The target is an HDOD domain-containing protein from Pseudomonadota.

Target sequence: MLTSFQWRWGVAQWVEFLKDKEIPVLLRTQALLQALASLDSASTEAISARELAGYVFADPYLSLKLLRHAENRRSRRLGQETTTTLAAVLHTGWNELVQLVSASSVSDDSCKGRNDCEFRAVLASSIARGWASLRSDVSPDEVALAALLSESGELLLWYFAPELPLKVADELASGRAFRPLRAQEQAIGFTFRQMTLALVEAWELPPIIALLIRGTDSLRANIARMAVDTARDIVANNRHPSIPAQLVNLQRLIPAASHAQLLAPLPIADDYREEVLLAISAQTAPQGGRKPS

Starting binder sequence: SDIDDEIKEMIEELKKLYKKNGGKVDPKIKTLYKAFESYFKLLSMLFRGYGDDDDDDDYNDDVYDIFKFYKILYKKLKKLLKKQAKK

Predicted complex (target, then binder):
């Protein structure tokens, strides 16, 4: 339950409260570690750094913890080398990964809003990787990590102060606001994006990841942001009507990709896939060639 | 695909074993089962996101690595649930 003073806090007060809080891990993350710890040493020695990166990828909290842990261990002159989950795993090592996960509190399955946000983060990262892989001039791993962490402000508020995102959700459901940013400003006095940007600054995340989250790199940041927006729509409705328009806009960033390639990373309803492909084709049709059939 | 079928077979088998214990499952086993269900949901979505019918060429290596951990949980849970079913 929030105090009357906390209800009046802005971004600055919330950042000071949250920046040093112990970040949890997902239930599945800690449970899998316990299962791995019960195996003999021959079985655990067979687990590669790439496999551990997949473990870390499946948990936005653990990814954040490892990025911050790597920063604390390296000099600030060397911290720029940790821009992917694989790099973070290689820097940390198995023994310290075990210590970090074992010492962490657990985010369980008791809060639907939090759990949806956690799932959405992993989905956004997966979509971003799929889309970024369609261009040879961007790093899919860096774009995916940026997408994974792009809603960290909302994520931490769900865990530490769920009353705030619940009030935002009520503002939308009641119709007092029709747009998410308006609902956030009206309900809590700041946006989740403002919270994320302030936390990224306070945590001193690797510069390239921070820049991708802030959106100052137009191509890579736009791919990550569009992946985050699309993941939010898909989690809300796996037949979301905005998906065709989003893919038309994405095409501008990945002009060589086929419509099928743009659609492939999206876990939408199977029967909706054909409808989306037709809608994209109709929206890209020449203006003078209008033929309603 | 072979992997999608395997994921489905594992969860269905463990669901049957879990039900055989009549809801009297050790809390540690219940926690592992919840983790297994969470990985099932994640993998179902992520593979479907890459899931054309031709799955072999398009898997993200990180997603495939998550599948390996899913199998580790499956093996452990299968053993624990069978042991507890003996009463």

All structures and changes in binding described here are computed predictions, not measurements.

## Position 72

Q: Does the binder's Ile72Met variant hold on to the target more tightly?

A: Seemingly not; its predicted grip loosens greatly. In the binder's third helix, Ile72 rests against target Leu36, whereas methionine reaches target Ile47 instead. Binder Ser38 also loses its hydrogen bond to target Arg28. The longer, flexible side chain may seat the helices less well than branched isoleucine.

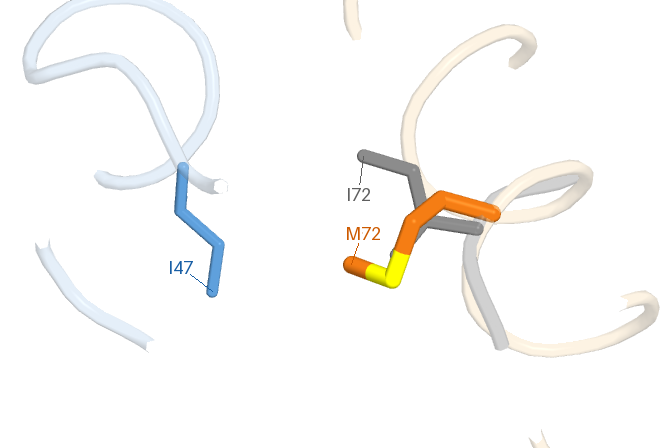
Ile72Met near target Ile47, with the old binder overlaid on the new pose; the old side chain is gray, the new orange and target residues blue. These views use one predicted model apiece and draw its polar contacts as dashes; the text follows the consensus of the predictions, so the two can differ.

## Positions 38 and 39

Q: Would Ser38His/Tyr39Phe be a step backward?

A: Yes, predicted binding worsens sharply. Both second-helix residues originally lie against target Arg28, with Ser38 hydrogen-bonding to it and Tyr39 also touching target Leu32. The variant has no reliable placement, so its contacts are unknown. Crowding by histidine or loss of the hydroxyls could be responsible.

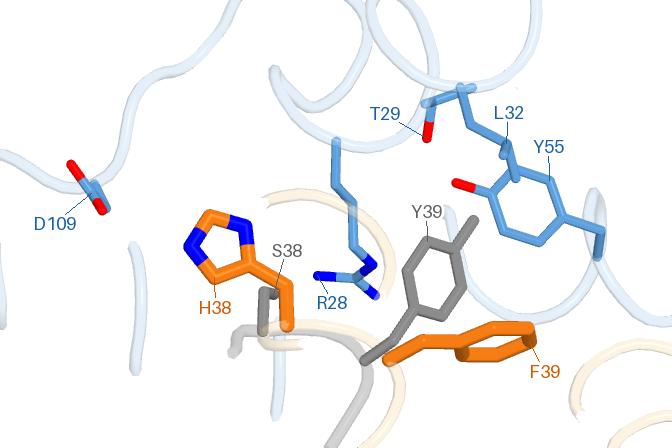
Ser38His/Tyr39Phe with target Arg28, Thr29, Leu32 and Tyr55.

## Positions 65 and 69

Q: Rank Asp65Asn/Phe69Met against the running best: which binds more strongly?

A: The variant is predicted to be stronger, and it becomes the running best. In the third helix, Asp65 sits near the like charge of target Glu51. Neutral asparagine removes that likely repulsion and hydrogen-bonds to the backbone of target Arg50. Met69 keeps phenylalanine's contacts with target Leu32, Leu36, Glu51 and Tyr55 but gives up Ile47. Charge relief is a plausible explanation, though neither swap is tried alone.

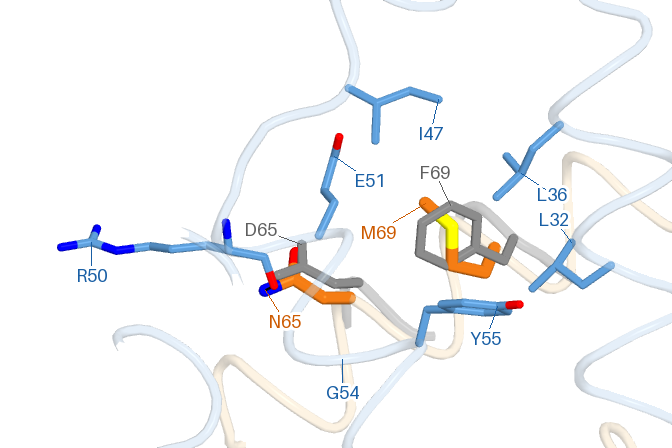
Asp65Asn/Phe69Met with target Leu32, Leu36, Arg50, Glu51 and Tyr55.

## Positions 48 and 69

Q: Suppose Arg48Pro/Met69Tyr were present. Would the binder be a poorer one?

A: Yes, a much poorer one in the prediction. The loop residue Arg48 makes a backbone hydrogen bond to target Arg273, while proline only leans on target Pro267. Tyr69 gains a hydrogen bond to the backbone of target Glu51 but loses target Leu36. A stiffened loop, a bulky polar ring in a largely hydrophobic patch, or both may be at fault.

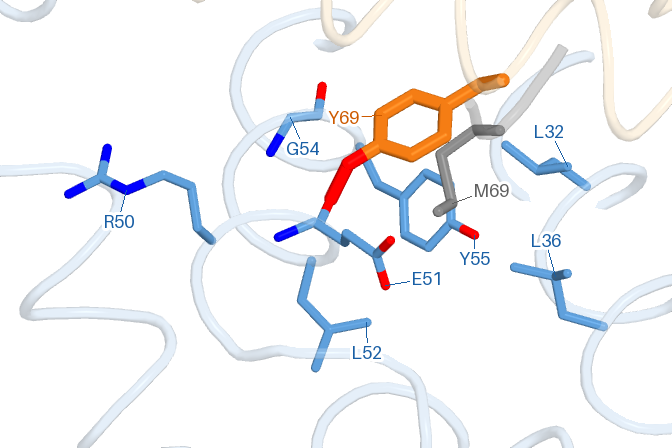
The Met69Tyr swap with target Leu32, Leu36, Glu51 and Tyr55.

## Positions 35 and 46

Q: Does the Ala35Trp/Leu46Ile variant hold the target more tightly?

A: Seemingly not; the computed grip is far looser. In the second helix, Ala35 nestles against target Arg28 and Leu46 against target Leu123. The variant cannot be placed with confidence. Tryptophan may be too large for alanine's space, although the changed branching at 46 could also matter.

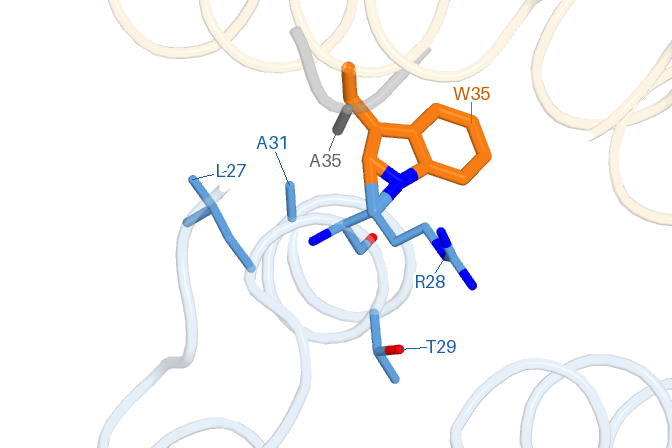
The Ala35Trp swap with target Leu27, Arg28, Thr29 and Ala31.

## Position 66

Q: Would Ile66Lys be a step backward?

A: Yes, binding is expected to worsen. From the third helix, Ile66 covers target Gly54 and Ala58; lysine keeps only Ala58. Binder Asp62 also loses its salt bridge to target Arg129, and binder Leu46 leaves target Leu123. A long, charged side chain probably suits this nonpolar spot poorly and unsettles its neighbours.

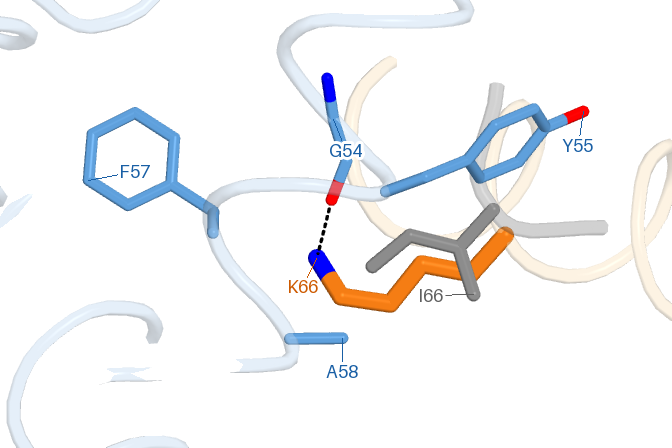
Ile66Lys with target Gly54, Tyr55, Phe57 and Ala58.

## Position 45

Q: Rank Met45Leu against the running best: which binds more strongly?

A: The variant appears stronger in the prediction, and the swap is carried forward. Met45, in the second helix, touches target Phe119 and Pro267. Leucine keeps Phe119 and trades Pro267 for Leu123. Its compact, branched shape likely fits this hydrophobic face of the target helix better, even though binder Met69 loses contact with target Glu51.

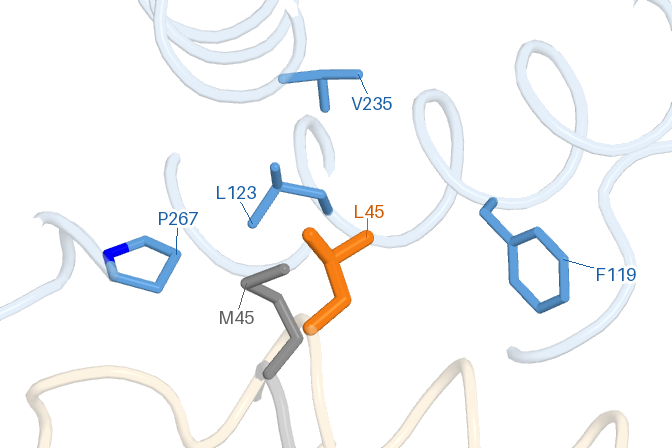
Met45Leu with target Phe119, Leu123, Val235 and Pro267.

## Positions 69 and 72

Q: Suppose Met69Tyr/Ile72Met were present. Would the binder be poorer?

A: Yes, it is modelled as poorer. Met69 lies on target Leu32 and Tyr55, and Ile72 on target Leu32 and Leu36. The binder shifts, leaving Tyr69 against target Arg50 and Glu51, and Met72 against Glu51. Binder Lys34 loses its salt bridge to target Asp109. Exchanging hydrophobic partners for charged ones is a likely cost.

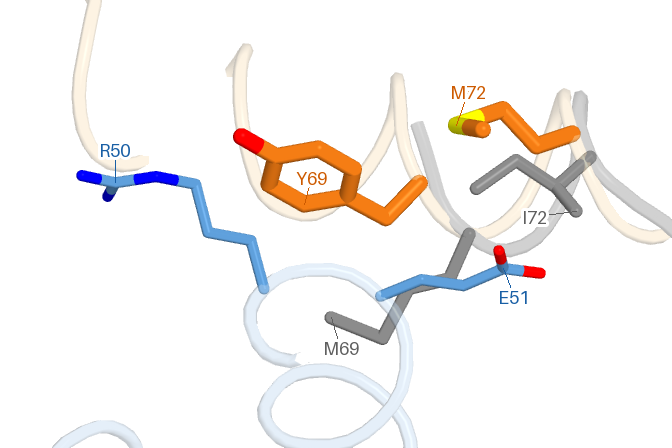
Met69Tyr/Ile72Met with target Arg50 and Glu51, the old binder overlaid on the new pose.

## Positions 39, 42, 61 and 62

Q: Does Tyr39Phe/Leu42Gln/Asp61Glu/Asp62Gly tighten the binder's hold?

A: Seemingly not; the predicted hold weakens greatly as the binder shifts position. In the second helix, Phe39 trades target Arg28 for Tyr55, and Gln42 abandons leucine's partners, target Phe119 and Val122, to hydrogen-bond with Arg28. In the third, Glu61 forms a salt bridge to target Arg50 where aspartate had no lasting partner, but Gly62 forfeits the one to target Arg129. The new polar bonds apparently cannot replace what is lost, though no single swap can be blamed.

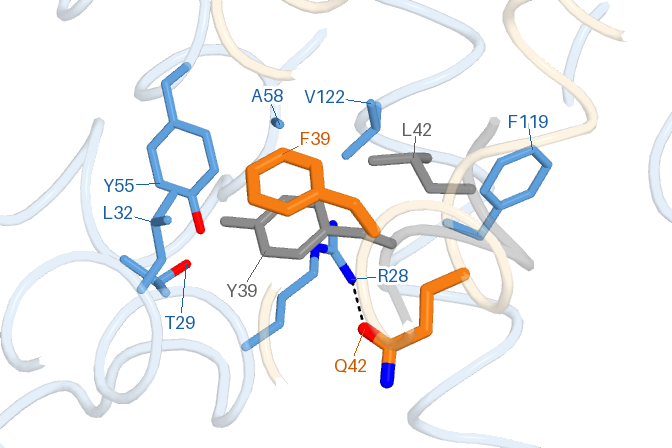
Tyr39Phe/Leu42Gln with target Arg28, Leu32, Tyr55, Phe119 and Val122.

## Positions 48 and 57

Q: Would Arg48Asn/Asp57Asn be a step backward?

A: No, predicted binding more or less stands still, and the running best is unchanged. Both are loop positions. Asn48 keeps arginine's contact with target Pro267 but drops target Asn238, and residue 57 has no stable partner either way. Neither original charge seems essential.

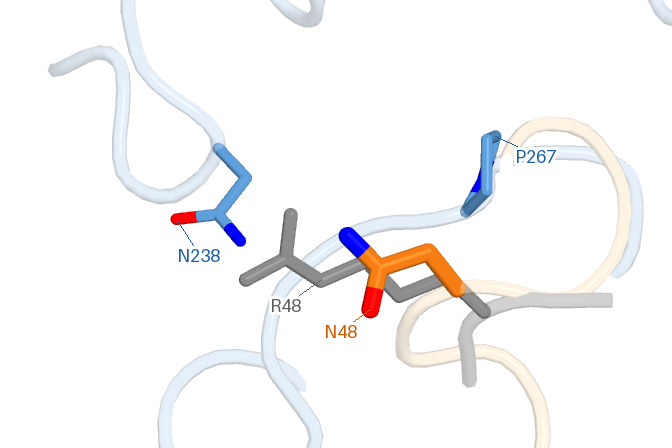
The Arg48Asn swap with target Asn238 and Pro267.

## Positions 32, 34, 50 and 76

Q: Rank Leu32Tyr/Lys34Arg/Tyr50Leu/Lys76Thr against the running best: which binds more strongly?

A: The variant is computed to be stronger, and all four swaps are kept. In the second helix, binder Leu32 touches only target Ala31, while tyrosine also covers target Gln34 and Ala35. Arg34 retains lysine's contact with target Leu27 and salt bridge to Asp109. In the loop, Leu50 gives up tyrosine's contact with target Pro265. In the third helix, Thr76 rests on target Ala35, replacing lysine's hydrogen bond to target Ser38. Broader coverage of this target helix may explain the gain, but the swaps share the credit.

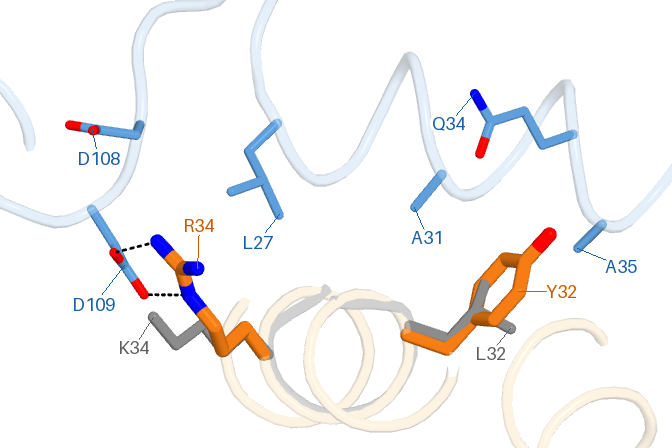
Leu32Tyr/Lys34Arg with target Leu27, Ala31, Gln34, Ala35 and Asp109.

## Positions 34 and 66

Q: Suppose Arg34Lys/Ile66Val were present. Would the binder be poorer?

A: No, it is predicted to be about as good, so the running best stays. Lys34 loses target Leu27 but preserves the salt bridge to target Asp109, and Val66 meets target Phe57 just as isoleucine does. This suggests that either positive residue serves at 34, and that 66 tolerates a smaller hydrophobic one.

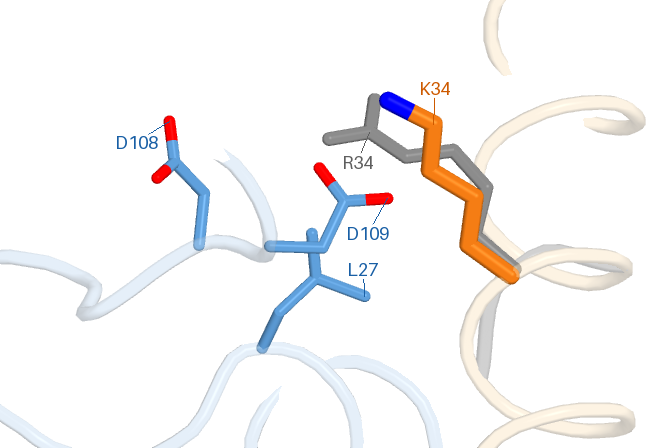
The Arg34Lys swap with target Leu27, Asp108 and Asp109.

## Position 70

Q: Does the Tyr70Ser variant hold the target more tightly?

A: Seemingly not; its modelled grip stays similar, and the swap is not adopted. Neither side chain at this third-helix position makes lasting contact with the target, which probably explains why removing the ring matters so little.

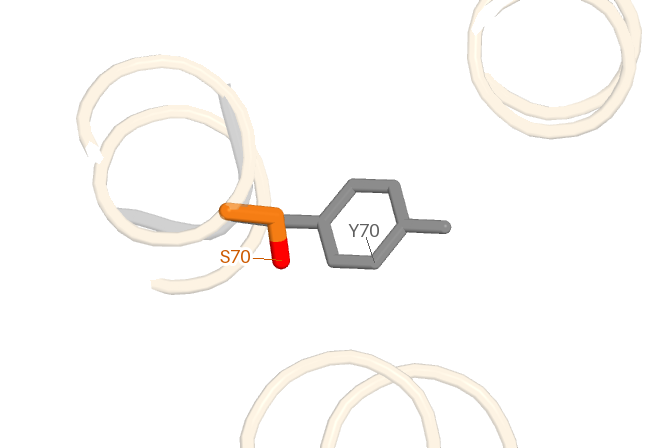
Tyr70Ser, with no target residue close enough to draw.

## Positions 69 and 73

Q: Would Met69Tyr/Leu73Ala be a step backward?

A: Yes, predicted binding worsens severely. Met69 sits against target Leu32 and Tyr55, while Leu73, a helical turn away, only grazes target Ala31, Leu32 and Ala35. No dependable bound arrangement emerges for the variant. Every variant carrying Tyr69 fares worse, which casts suspicion on it, but it always comes with another swap.

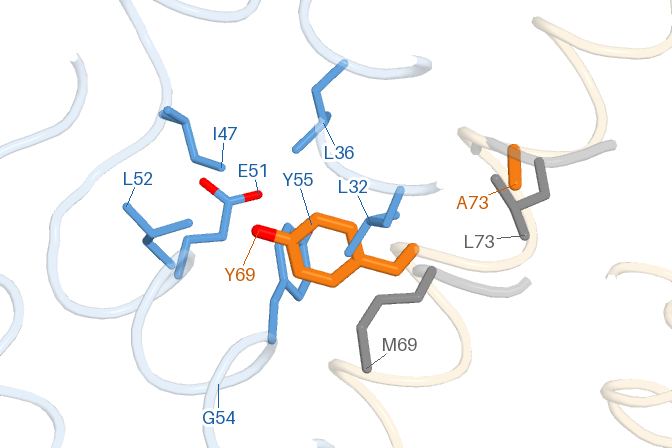
Met69Tyr/Leu73Ala overlaid on the earlier design's pose, with target Leu32, Leu36, Glu51 and Tyr55.

## What this target wants

The best design carries Leu32Tyr/Lys34Arg/Met45Leu/Tyr50Leu/Asp65Asn/Phe69Met/Lys76Thr. It is predicted to bind far better than the starting binder, with a confidently modelled interface.

Final binder sequence: SDIDDEIKEMIEELKKLYKKNGGKVDPKIKTYYRAFESYFKLLSLLFRGLGDDDDDDDYNDDVYNIFKMYKILYKTLKKLLKKQAKK

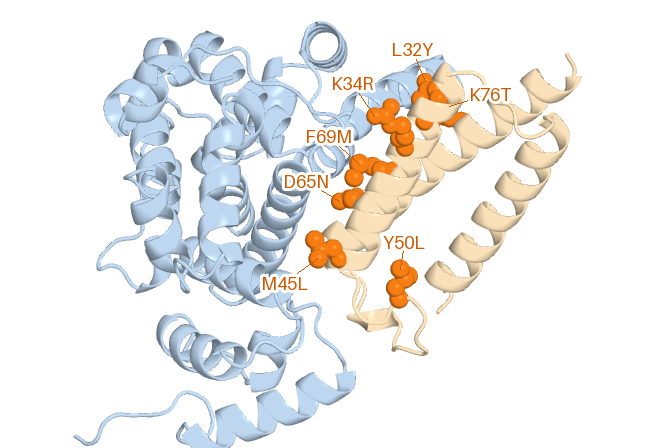
The final complex, with the target pale blue, the binder pale orange and side chains that differ from the start as orange spheres.

The predictions favor hydrophobic side chains of moderate size on the binder's second and third helices. Leucines at 42, 45 and 46 cover target Phe119, Val122 and Leu123. Met69 and Ile72 cover target Leu32, Leu36 and Tyr55, and isoleucine or valine at 66 meets target Phe57. Small Ala35 and hydrogen-bonding Ser38 and Tyr39 surround target Arg28, while Tyr32 and Thr76 lie against target Ala35.

Around these, the favored designs match charges: a positive residue at 34 for target Asp109, Asp62 for target Arg129, and Lys68 with neutral Asn65 near target Glu51. Positions 57 and 70 seem tolerant.

The predictions argue against lysine at 66 and methionine at 72. Less certainly, because these swaps come only in combinations, they discourage bulky residues at 35 and 38, phenylalanine at 39, glutamine at 42, proline at 48, glycine at 62 and tyrosine at 69.